Editing a nanobody against the transcriptional regulator CmtR

The target is the HTH-type transcriptional regulator CmtR from Actinomycetes: MLTCETRGAALARLGRALADPTRCRILVALLDGVHYPGQLAAQLNLSRSNVSNHLACLRGCGLVVATYEGRQVRYELADPHLKKALGELVHVVLAVDPGEPCLDSASATG

The starting nanobody, numbered sequentially along its chain, is: EVQLVESGGGLVQPGGSLRLSCAASGFTVSDYPMAWFRQAPGKEREGVSGIAIREDYTYYADSVKGRFTISSDNAKNTVYLQMNSLRPEDTAVYYCARDSISDPGDFEEEDMAYWGKGTLVTVSS

Structure prediction before any mutation:
Amino acid sequence: MLTCETRGAALARLGRALADPTRCRILVALLDGVHYPGQLAAQLNLSRSNVSNHLACLRGCGLVVATYEGRQVRYELADPHLKKALGELVHVVLAVDPGEPCLDSASATG
Amino acid sequence: EVQLVESGGGLVQPGGSLRLSCAASGFTVSDYPMAWFRQAPGKEREGVSGIAIREDYTYYADSVKGRFTISSDNAKNTVYLQMNSLRPEDTAVYYCARDSISDPGDFEEEDMAYWGKGTLVTVSS
Repeated sequence: MLTCETRGAALARLGRALADPTRCRILVALLDGVHYPGQLAAQLNLSRSNVSNHLACLRGCGLVVATYEGRQVRYELADPHLKKALGELVHVVLAVDPGEPCLDSASATG
Repeated sequence: EVQLVESGGGLVQPGGSLRLSCAASGFTVSDYPMAWFRQAPGKEREGVSGIAIREDYTYYADSVKGRFTISSDNAKNTVYLQMNSLRPEDTAVYYCARDSISDPGDFEEEDMAYWGKGTLVTVSS
């Protein structure tokens, strides 16, 4: 059971990981059952090094785990709650005005 | 700068043994996945074995399992490939390679950022 402060820190960590469009595409592909860097690179039309760097960032943030399978590394979402939450988040419709700014330097002011 | 220098290749009879060495400089071998590849004349380069010291993991291609052993000596910053029960089909130039990142990485050729010059192993009667 997490305290209010640790829940906030966990959400902020998740937010930082989601702030990159490429990491989001990788997370969605993982949710859809694509677990290997080579397949991720091919399906997302990204270089293998770009995918590997983003997976390293996601692993450092605690969103994915890596397991060796022969010569390959299988990546999976680290927590079933995360998997379920991401599955719901991809269906969210945000009512935004395309001309309205969002989080313009807000992380620096807090 | 990262450098990988292979040694230990040569001519050996079928059933014989050789130990290949990959001396590394510019990084610590325990920090990155390392692998051995080989390329026979007229064939594509193929993965042979890999080691991820930090993850305590080793990999072997099916064609070499039970005959080859990958290991390291961290004090010498060197990775080894002990090759036993050699067959003519093992004849190839053997290359040492290092992954581009220190996070868990696969042993696929496309993910290797640094390569040695290779050492020739010939198995013939």

All structures and outcomes described here are computed predictions, and none has been measured in the laboratory.

Trial 1 makes the edit P33W in CDR1 of the binder, and it is predicted to be severely damaging. The original proline only grazes target Y68, and with tryptophan in its place the nanobody has no reliable docked position. A slight contact does not necessarily mean there is space to fill: the bulky indole may crowd the neighbouring loops, or CDR1 may need the rigidity of proline. The starting design remains the current lead.

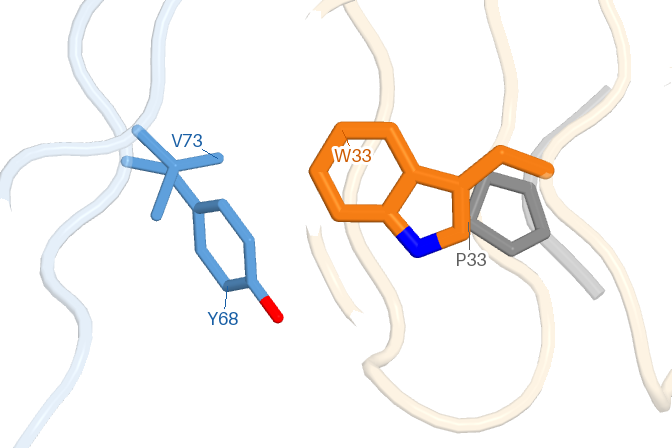
P33W is shown near target Y68 and V73, with the old side chain in gray, the new one in orange and target residues in blue. Here and below, any dashes link polar atoms that lie close in one sampled model; the description keeps to bonds found in a majority of the models.

Trial 2 combines Y57F in CDR2 with I101N in CDR3. The pair is predicted to be highly damaging. In the current lead, binder Y57 lies against target Y68 and hydrogen bonds to the backbone of target G70, while binder I101 rests on S52 in a target helix. Phenylalanine keeps the ring but lacks the hydroxyl, and asparagine makes a hydrophobic side chain polar. No dependable complex emerges. Either change could be responsible, and both are dropped.

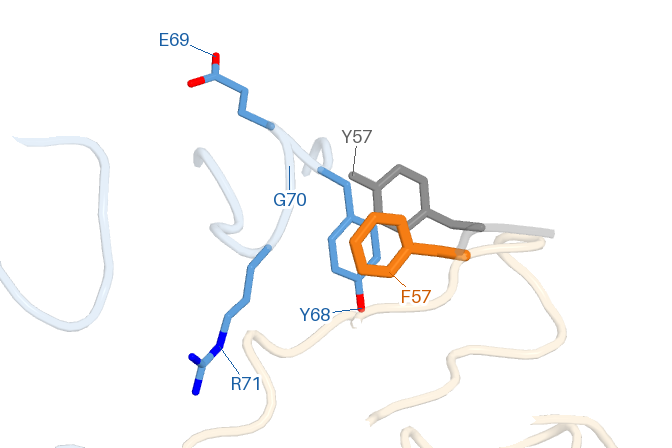
Y57F is shown with target Y68, E69, G70 and R71.

In trial 3, the CDR3 edit F107S is predicted to be damaging. Binder F107 packs against target Y68 and R71, and its backbone hydrogen bonds to the backbone of R71. Serine keeps that bond but gives up the packing. The surroundings shift too: binder G105 loses its backbone hydrogen bond to target Y68, and binder R54 comes close to the like-charged target R59. New packing against target P37 and V73 does not compensate. The ring probably helps to seat the whole loop, and F107 stays.

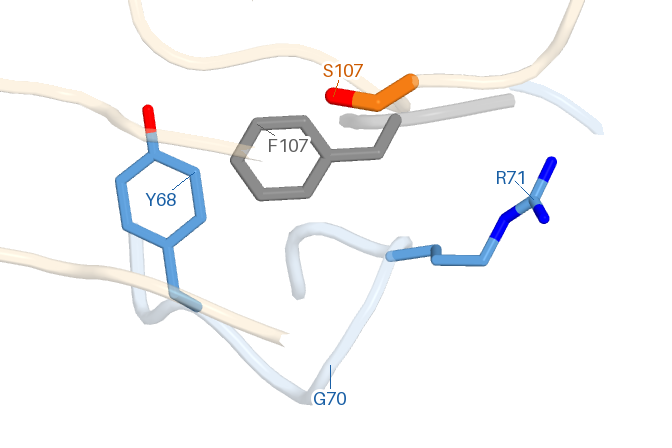
F107S is shown with target Y68, G70 and R71.

Trial 4 introduces two glycines, Y57G and D103G, and is predicted to be severely damaging. Binder Y57 had engaged target Y68 and G70, whereas glycine hardly reaches Y68. In CDR3, binder D103 had packed against A56 and R59 of the target helix and formed a salt bridge with R59, of which only a faint contact with R59 survives. Other contacts rearrange, with binder P104 losing its hydrogen bond to target Y75. Removing side chains and loosening both loops could each contribute, so the cost cannot be divided between the edits. Neither is kept.

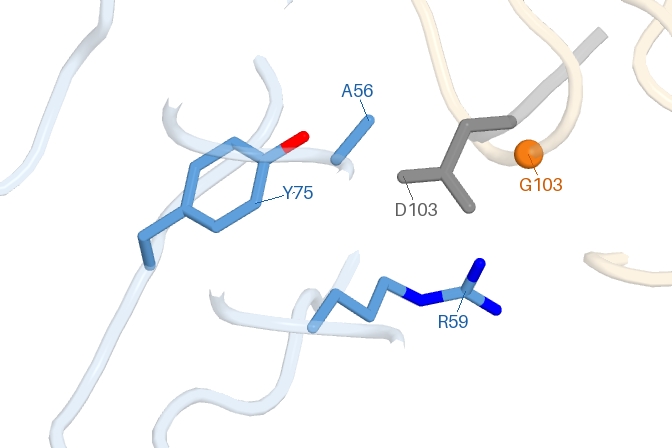
D103G is shown with target A56, R59 and Y75.

Trial 5 pairs Y59F in CDR2 with E108L in CDR3, and the result is predicted to be tolerated, with no clear gain or loss. Phenylalanine covers G70 and R71 in the target loop just as tyrosine does, suggesting that the ring matters more than the hydroxyl. Binder E108 had formed a salt bridge with target R71. Leucine cannot, but it still packs against R71 and also reaches target Q72. That salt bridge thus appears dispensable, at least in this combination. With nothing gained, the current lead is unchanged.

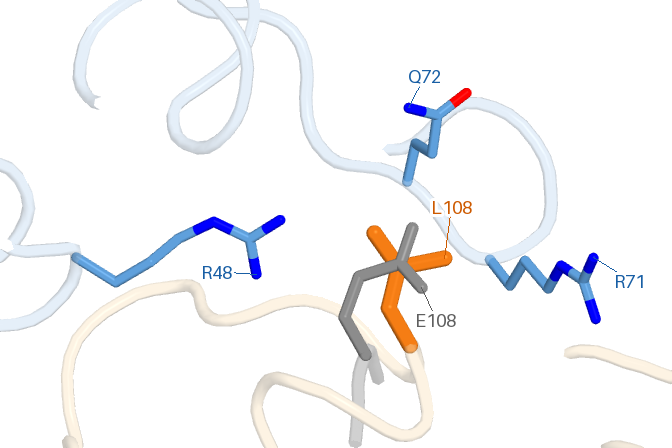
E108L is shown with target R48, R71 and Q72.

The CDR3 edits of trial 6, S102D and D106S, are also predicted to be tolerated, performing about as well as the current lead. Binder position 102 has no persistent contact with the target as either serine or aspartate. Binder D106 forms a salt bridge with target R48 and packs against Q72, whereas serine only brushes that region. The loss may be cushioned by binder D111, which also pairs with R48, or by the new aspartate preserving the loop's net charge. The edits are not carried forward.

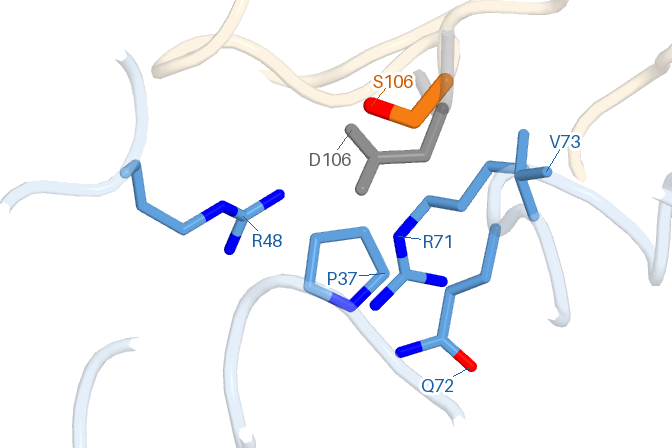
D106S is shown with target P37, R48, R71, Q72 and V73.

Trial 7 tests Y57L alone, and the prediction is that it is highly damaging. The binder's tyrosine both packs against target Y68 and hydrogen bonds to the G70 backbone; with leucine, no convincing binding mode is found. Leucine is hydrophobic, but it is shorter and has neither a flat ring nor a hydroxyl. This single edit shows that the position matters in its own right, though not which feature of tyrosine matters most. Y57 is retained.

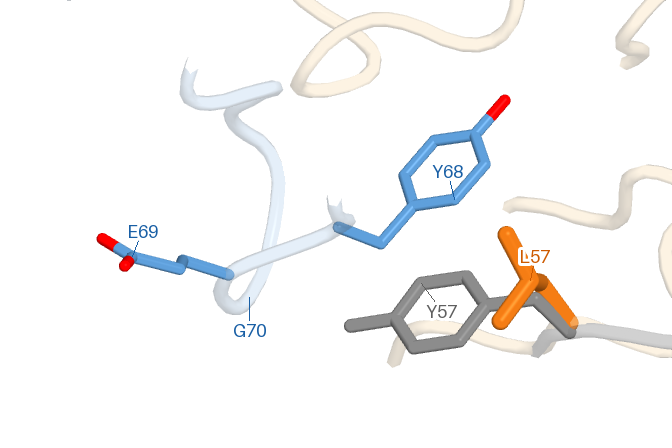
Y57L, laid onto the earlier design's pose, is shown with target Y68, E69 and G70.

Trial 8 changes CDR3 with G105Y and F107P, a combination predicted to be severely damaging. Both original residues use their backbones to hold the target, binder G105 bonding to Y68 and binder F107 to R71. The variant has no reliable placement. Proline lacks an amide hydrogen and restricts the backbone, while tyrosine adds bulk where glycine may allow a close approach. Either could disrupt the loop, and both are discarded.

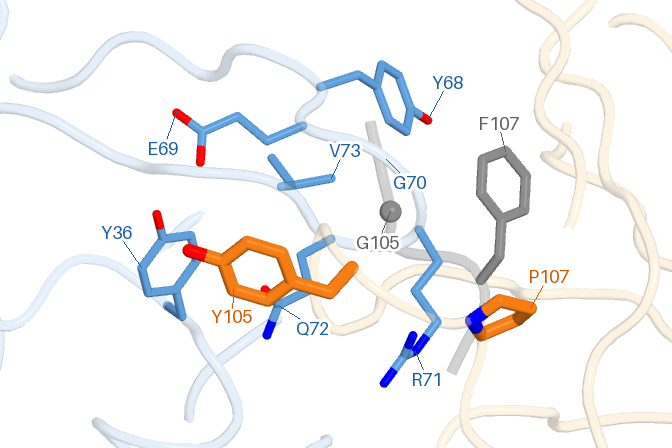
G105Y and F107P, laid onto the earlier design's pose, are shown with target Y36 and residues Y68 through V73.

In trial 9, Y59L and F107L together are predicted to be highly damaging. Binder Y59 normally lies against target G70 and R71, and binder F107 against Y68 and R71. With two leucines, the complex can no longer be modelled with confidence. Aromatic faces pack well against the flat guanidinium group of arginine, so branched side chains may be poor substitutes around R71. The trial does not separate the edits, and the current lead keeps both rings.

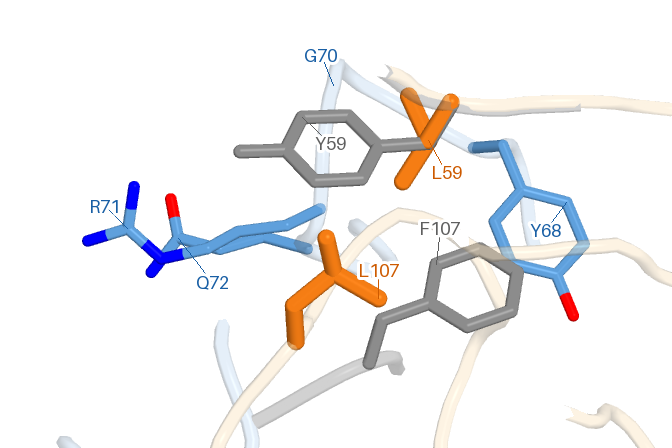
Y59L and F107L, laid onto the earlier design's pose, are shown with target Y68, G70, R71 and Q72.

Trial 10 makes the CDR3 edit P104L, which is predicted to be advantageous. Binder P104 packs against target R59, A66 and Y68, and its backbone hydrogen bonds to target Y75. Leucine preserves all of this and also reaches target V73. The likely explanation is that a longer nonpolar side chain covers more of the hydrophobic surface on the target's strands. The P104L variant becomes the current lead.

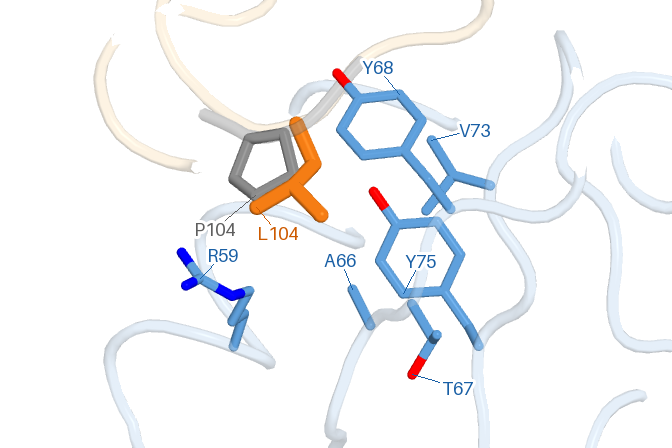
P104L is shown with target R59, A66, T67, Y68, V73 and Y75.

Trial 11 adds S100N and E108Q to CDR3, and they are predicted to be damaging. Binder S100 has no regular target contact, and asparagine only skims target S49. Glutamine at binder position 108 still packs against target R71 but loses the salt bridge, and binder L104 loses its backbone bond to target Y75. Since the same salt bridge was given up without clear cost in trial 5, its loss is not a sufficient explanation. N100 may disturb the loop, but it is not tested alone. Both edits are set aside.

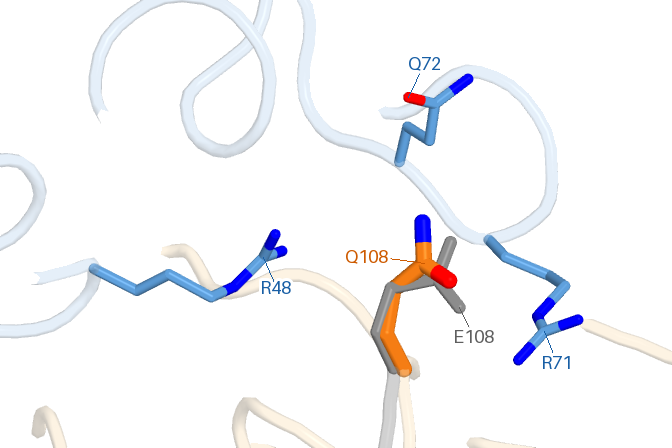
E108Q is shown with target R48, R71 and Q72.

Y59K, the edit in trial 12, is predicted to be severely damaging. Binder Y59 packs against target G70 and R71, and the lysine variant finds no dependable position on the target. Lysine removes the aromatic surface and would bring a positive charge next to that of R71. Both effects are plausible causes, and the edit is not kept.

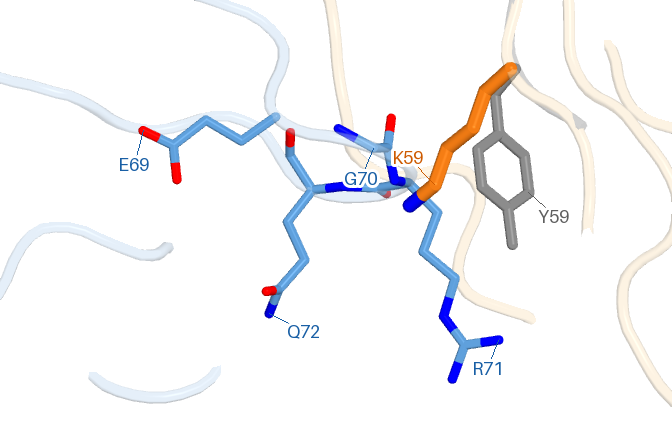
Y59K, laid onto the earlier design's pose, is shown with target E69, G70, R71 and Q72.

Trial 13 makes two CDR2 edits, A52D and Y59W, and together they are predicted to be advantageous. Binder A52 simply packs against target Y68, whereas aspartate keeps that contact and adds a hydrogen bond to it. Tryptophan lies against target G70 and R71 as tyrosine did, but offers a broader aromatic face. Binder F107 also gains a further backbone hydrogen bond to R71. The benefit could come from either edit or from both, and both join L104 in the current lead.

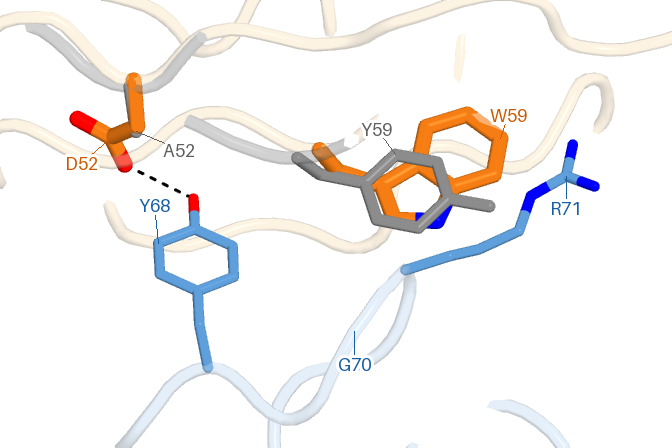
Y59W and A52D are shown with target Y68, G70 and R71.

Trial 14 applies D103I and L104Q to CDR3, with an effect predicted to be highly damaging. Isoleucine still touches target R59 but loses the salt bridge and the packing on A56. In the current lead, binder L104 now lies across target A66, T67, Y68 and V73. Glutamine gains a hydrogen bond to the A66 backbone but gives up T67 and V73, and binder D106 loses a hydrogen bond to the V73 backbone. The pair seems to mismatch both sites, placing a nonpolar group by a charge and a polar group on a hydrophobic patch. Neither edit is adopted.

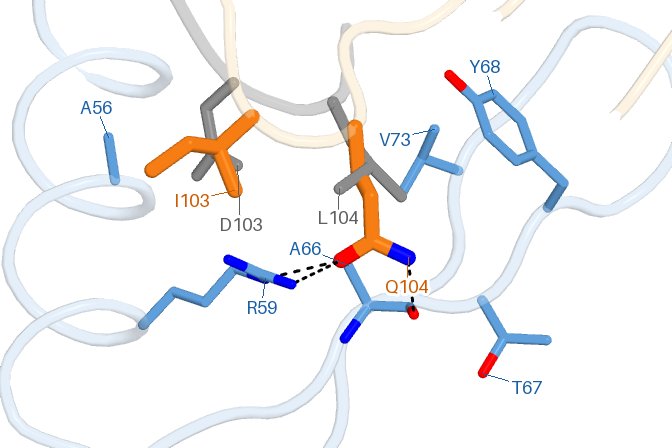
L104Q and D103I are shown with target A56, R59, A66, T67, Y68 and V73.

In trial 15, W59S and D103H are predicted to be severely damaging. Serine scarcely meets target G70 and R71, which the binder's tryptophan had covered. Histidine makes a backbone hydrogen bond to target R59 in place of the aspartate's salt bridge and packing. Binder L104 also slips away from target T67 and V73, and binder E108 stops packing against R71. The interface appears to loosen on both sides, although the share of each edit is unknown. The current lead stands.

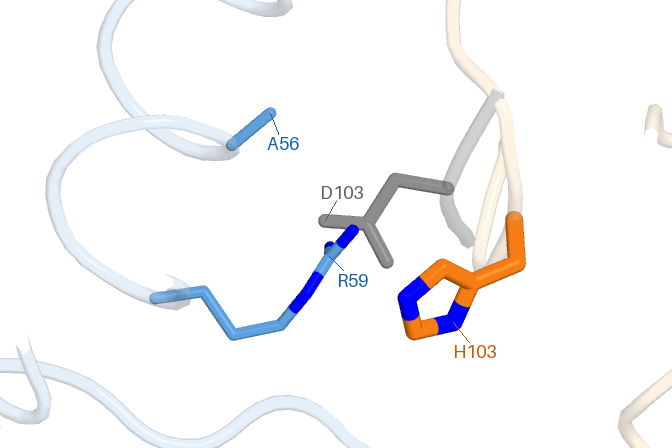
D103H is shown with target A56 and R59.

Trial 16 brings Y57T and W59I into CDR2, and these are predicted to be highly damaging. Binder Y57 and W59 together cover target Y68, G70 and R71; without them, no credible complex forms. Both replacements are short and beta-branched, and the hydroxyl of threonine probably cannot reach as far as that of tyrosine. The result fits a need for aromatic side chains here without isolating either position, and both edits are dropped.

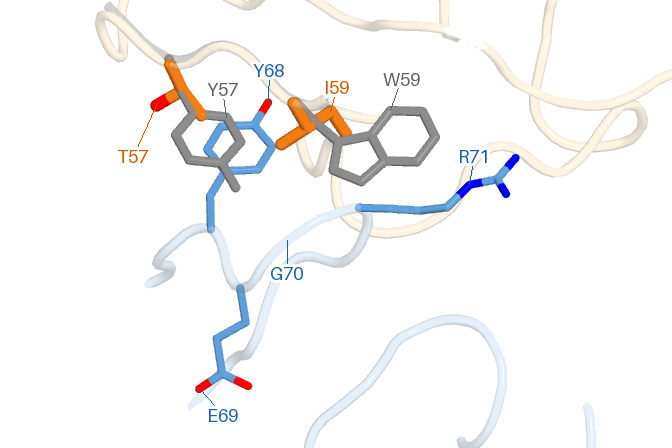
Y57T and W59I, laid onto the earlier design's pose, are shown with target Y68, E69, G70 and R71.

Trial 17 combines Y57L with W59Y and is predicted to be severely damaging. The CDR2 contacts with target Y68, G70 and R71 again give way to an uncertain placement. Tyrosine at binder position 59 supported the interface in earlier leads, whereas Y57L alone disrupted it in trial 7. The leucine is therefore the likelier cause, and the current lead keeps Y57 and W59.

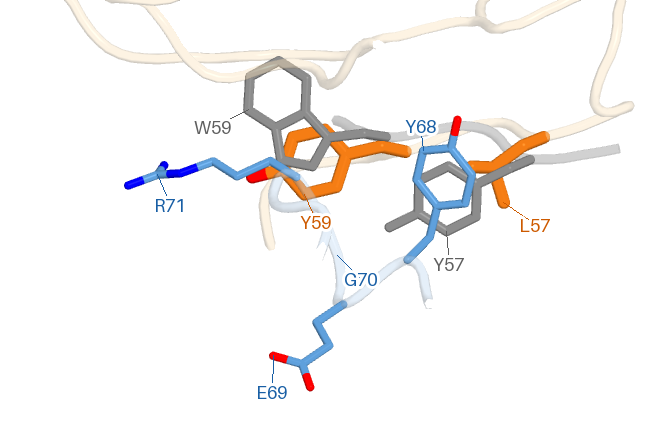
W59Y and Y57L are shown with target Y68, E69, G70 and R71.

Trial 18 makes the edit D103E, which is predicted to be damaging. Glutamate preserves the salt bridge to target R59 but loses the packing that aspartate makes against A56 and R59. The neighbouring binder L104 also loses contact with target T67. Charge alone is evidently not enough, and the extra methylene may hold the loop in a less snug position. D103 is retained.

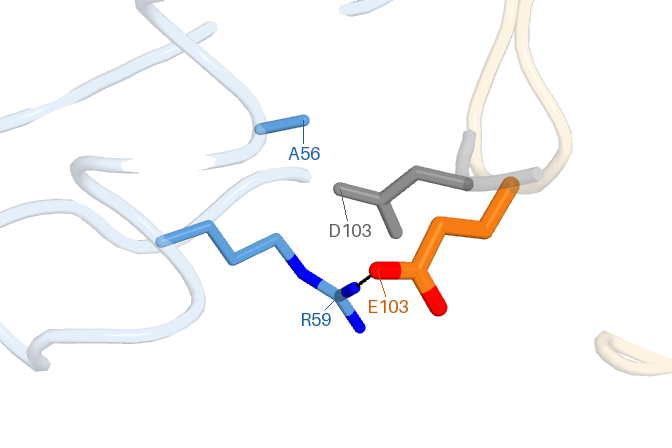
D103E is shown with target A56 and R59.

In trial 19, F107L on its own is predicted to be highly damaging. Like phenylalanine, leucine packs against target Y68 and R71 and keeps the backbone hydrogen bonds to R71. The only contact lost is between binder L104 and target T67, so the contacts do not explain the size of the penalty. The flat ring may provide a fit that neither leucine nor the serine of trial 3 reproduces. The edit is not kept.

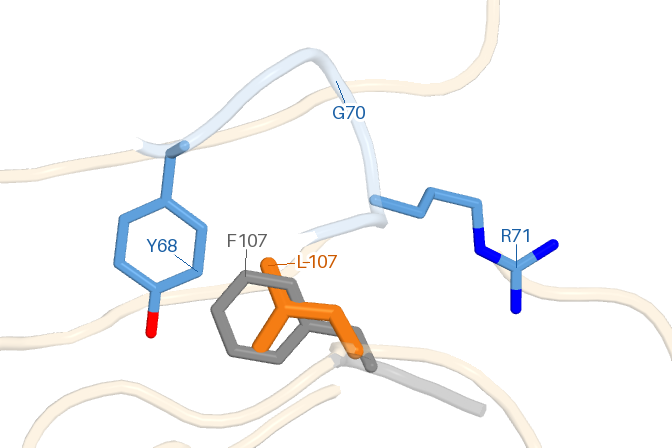
F107L is shown with target Y68, G70 and R71.

The best design overall is the one from trial 13, carrying A52D, Y59W and P104L. It is predicted to be far better than the starting nanobody, and its interface is modelled with confidence.

Its sequence is: EVQLVESGGGLVQPGGSLRLSCAASGFTVSDYPMAWFRQAPGKEREGVSGIDIREDYTWYADSVKGRFTISSDNAKNTVYLQMNSLRPEDTAVYYCARDSISDLGDFEEEDMAYWGKGTLVTVSS

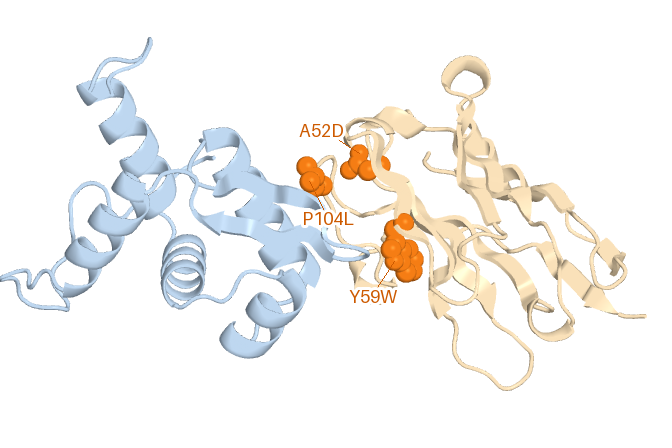
The whole final complex is shown with the target in pale blue, the binder in pale orange and the side chains that differ from the start as orange spheres.

The predictions favor a binder that surrounds target Y68, G70 and R71 with aromatic side chains. Binder position 57 is best served by tyrosine, which supplies both packing and a hydrogen bond, and position 107 by phenylalanine. Position 59 accepts tyrosine, phenylalanine or tryptophan, with tryptophan appearing in the best design alongside D52, a hydrogen-bonding partner for target Y68. On the target's strands, the predictions favor a hydrophobic leucine at binder position 104, reaching V73. Next to it, the short acidic side chain of binder D103 suits target A56 and R59 better than glutamate does. Binder D106 and E108 complement target R48 and R71, but each can be replaced without clear cost in at least one combination.

The predictions argue against replacing the rings at binder positions 57, 59 and 107 with small or aliphatic side chains, putting lysine beside target R71, or placing tryptophan at binder position 33. They also suggest, from paired edits only, caution about making positions 101 and 104 polar or disturbing the backbone at 105 and 107, which holds CDR3 against the target.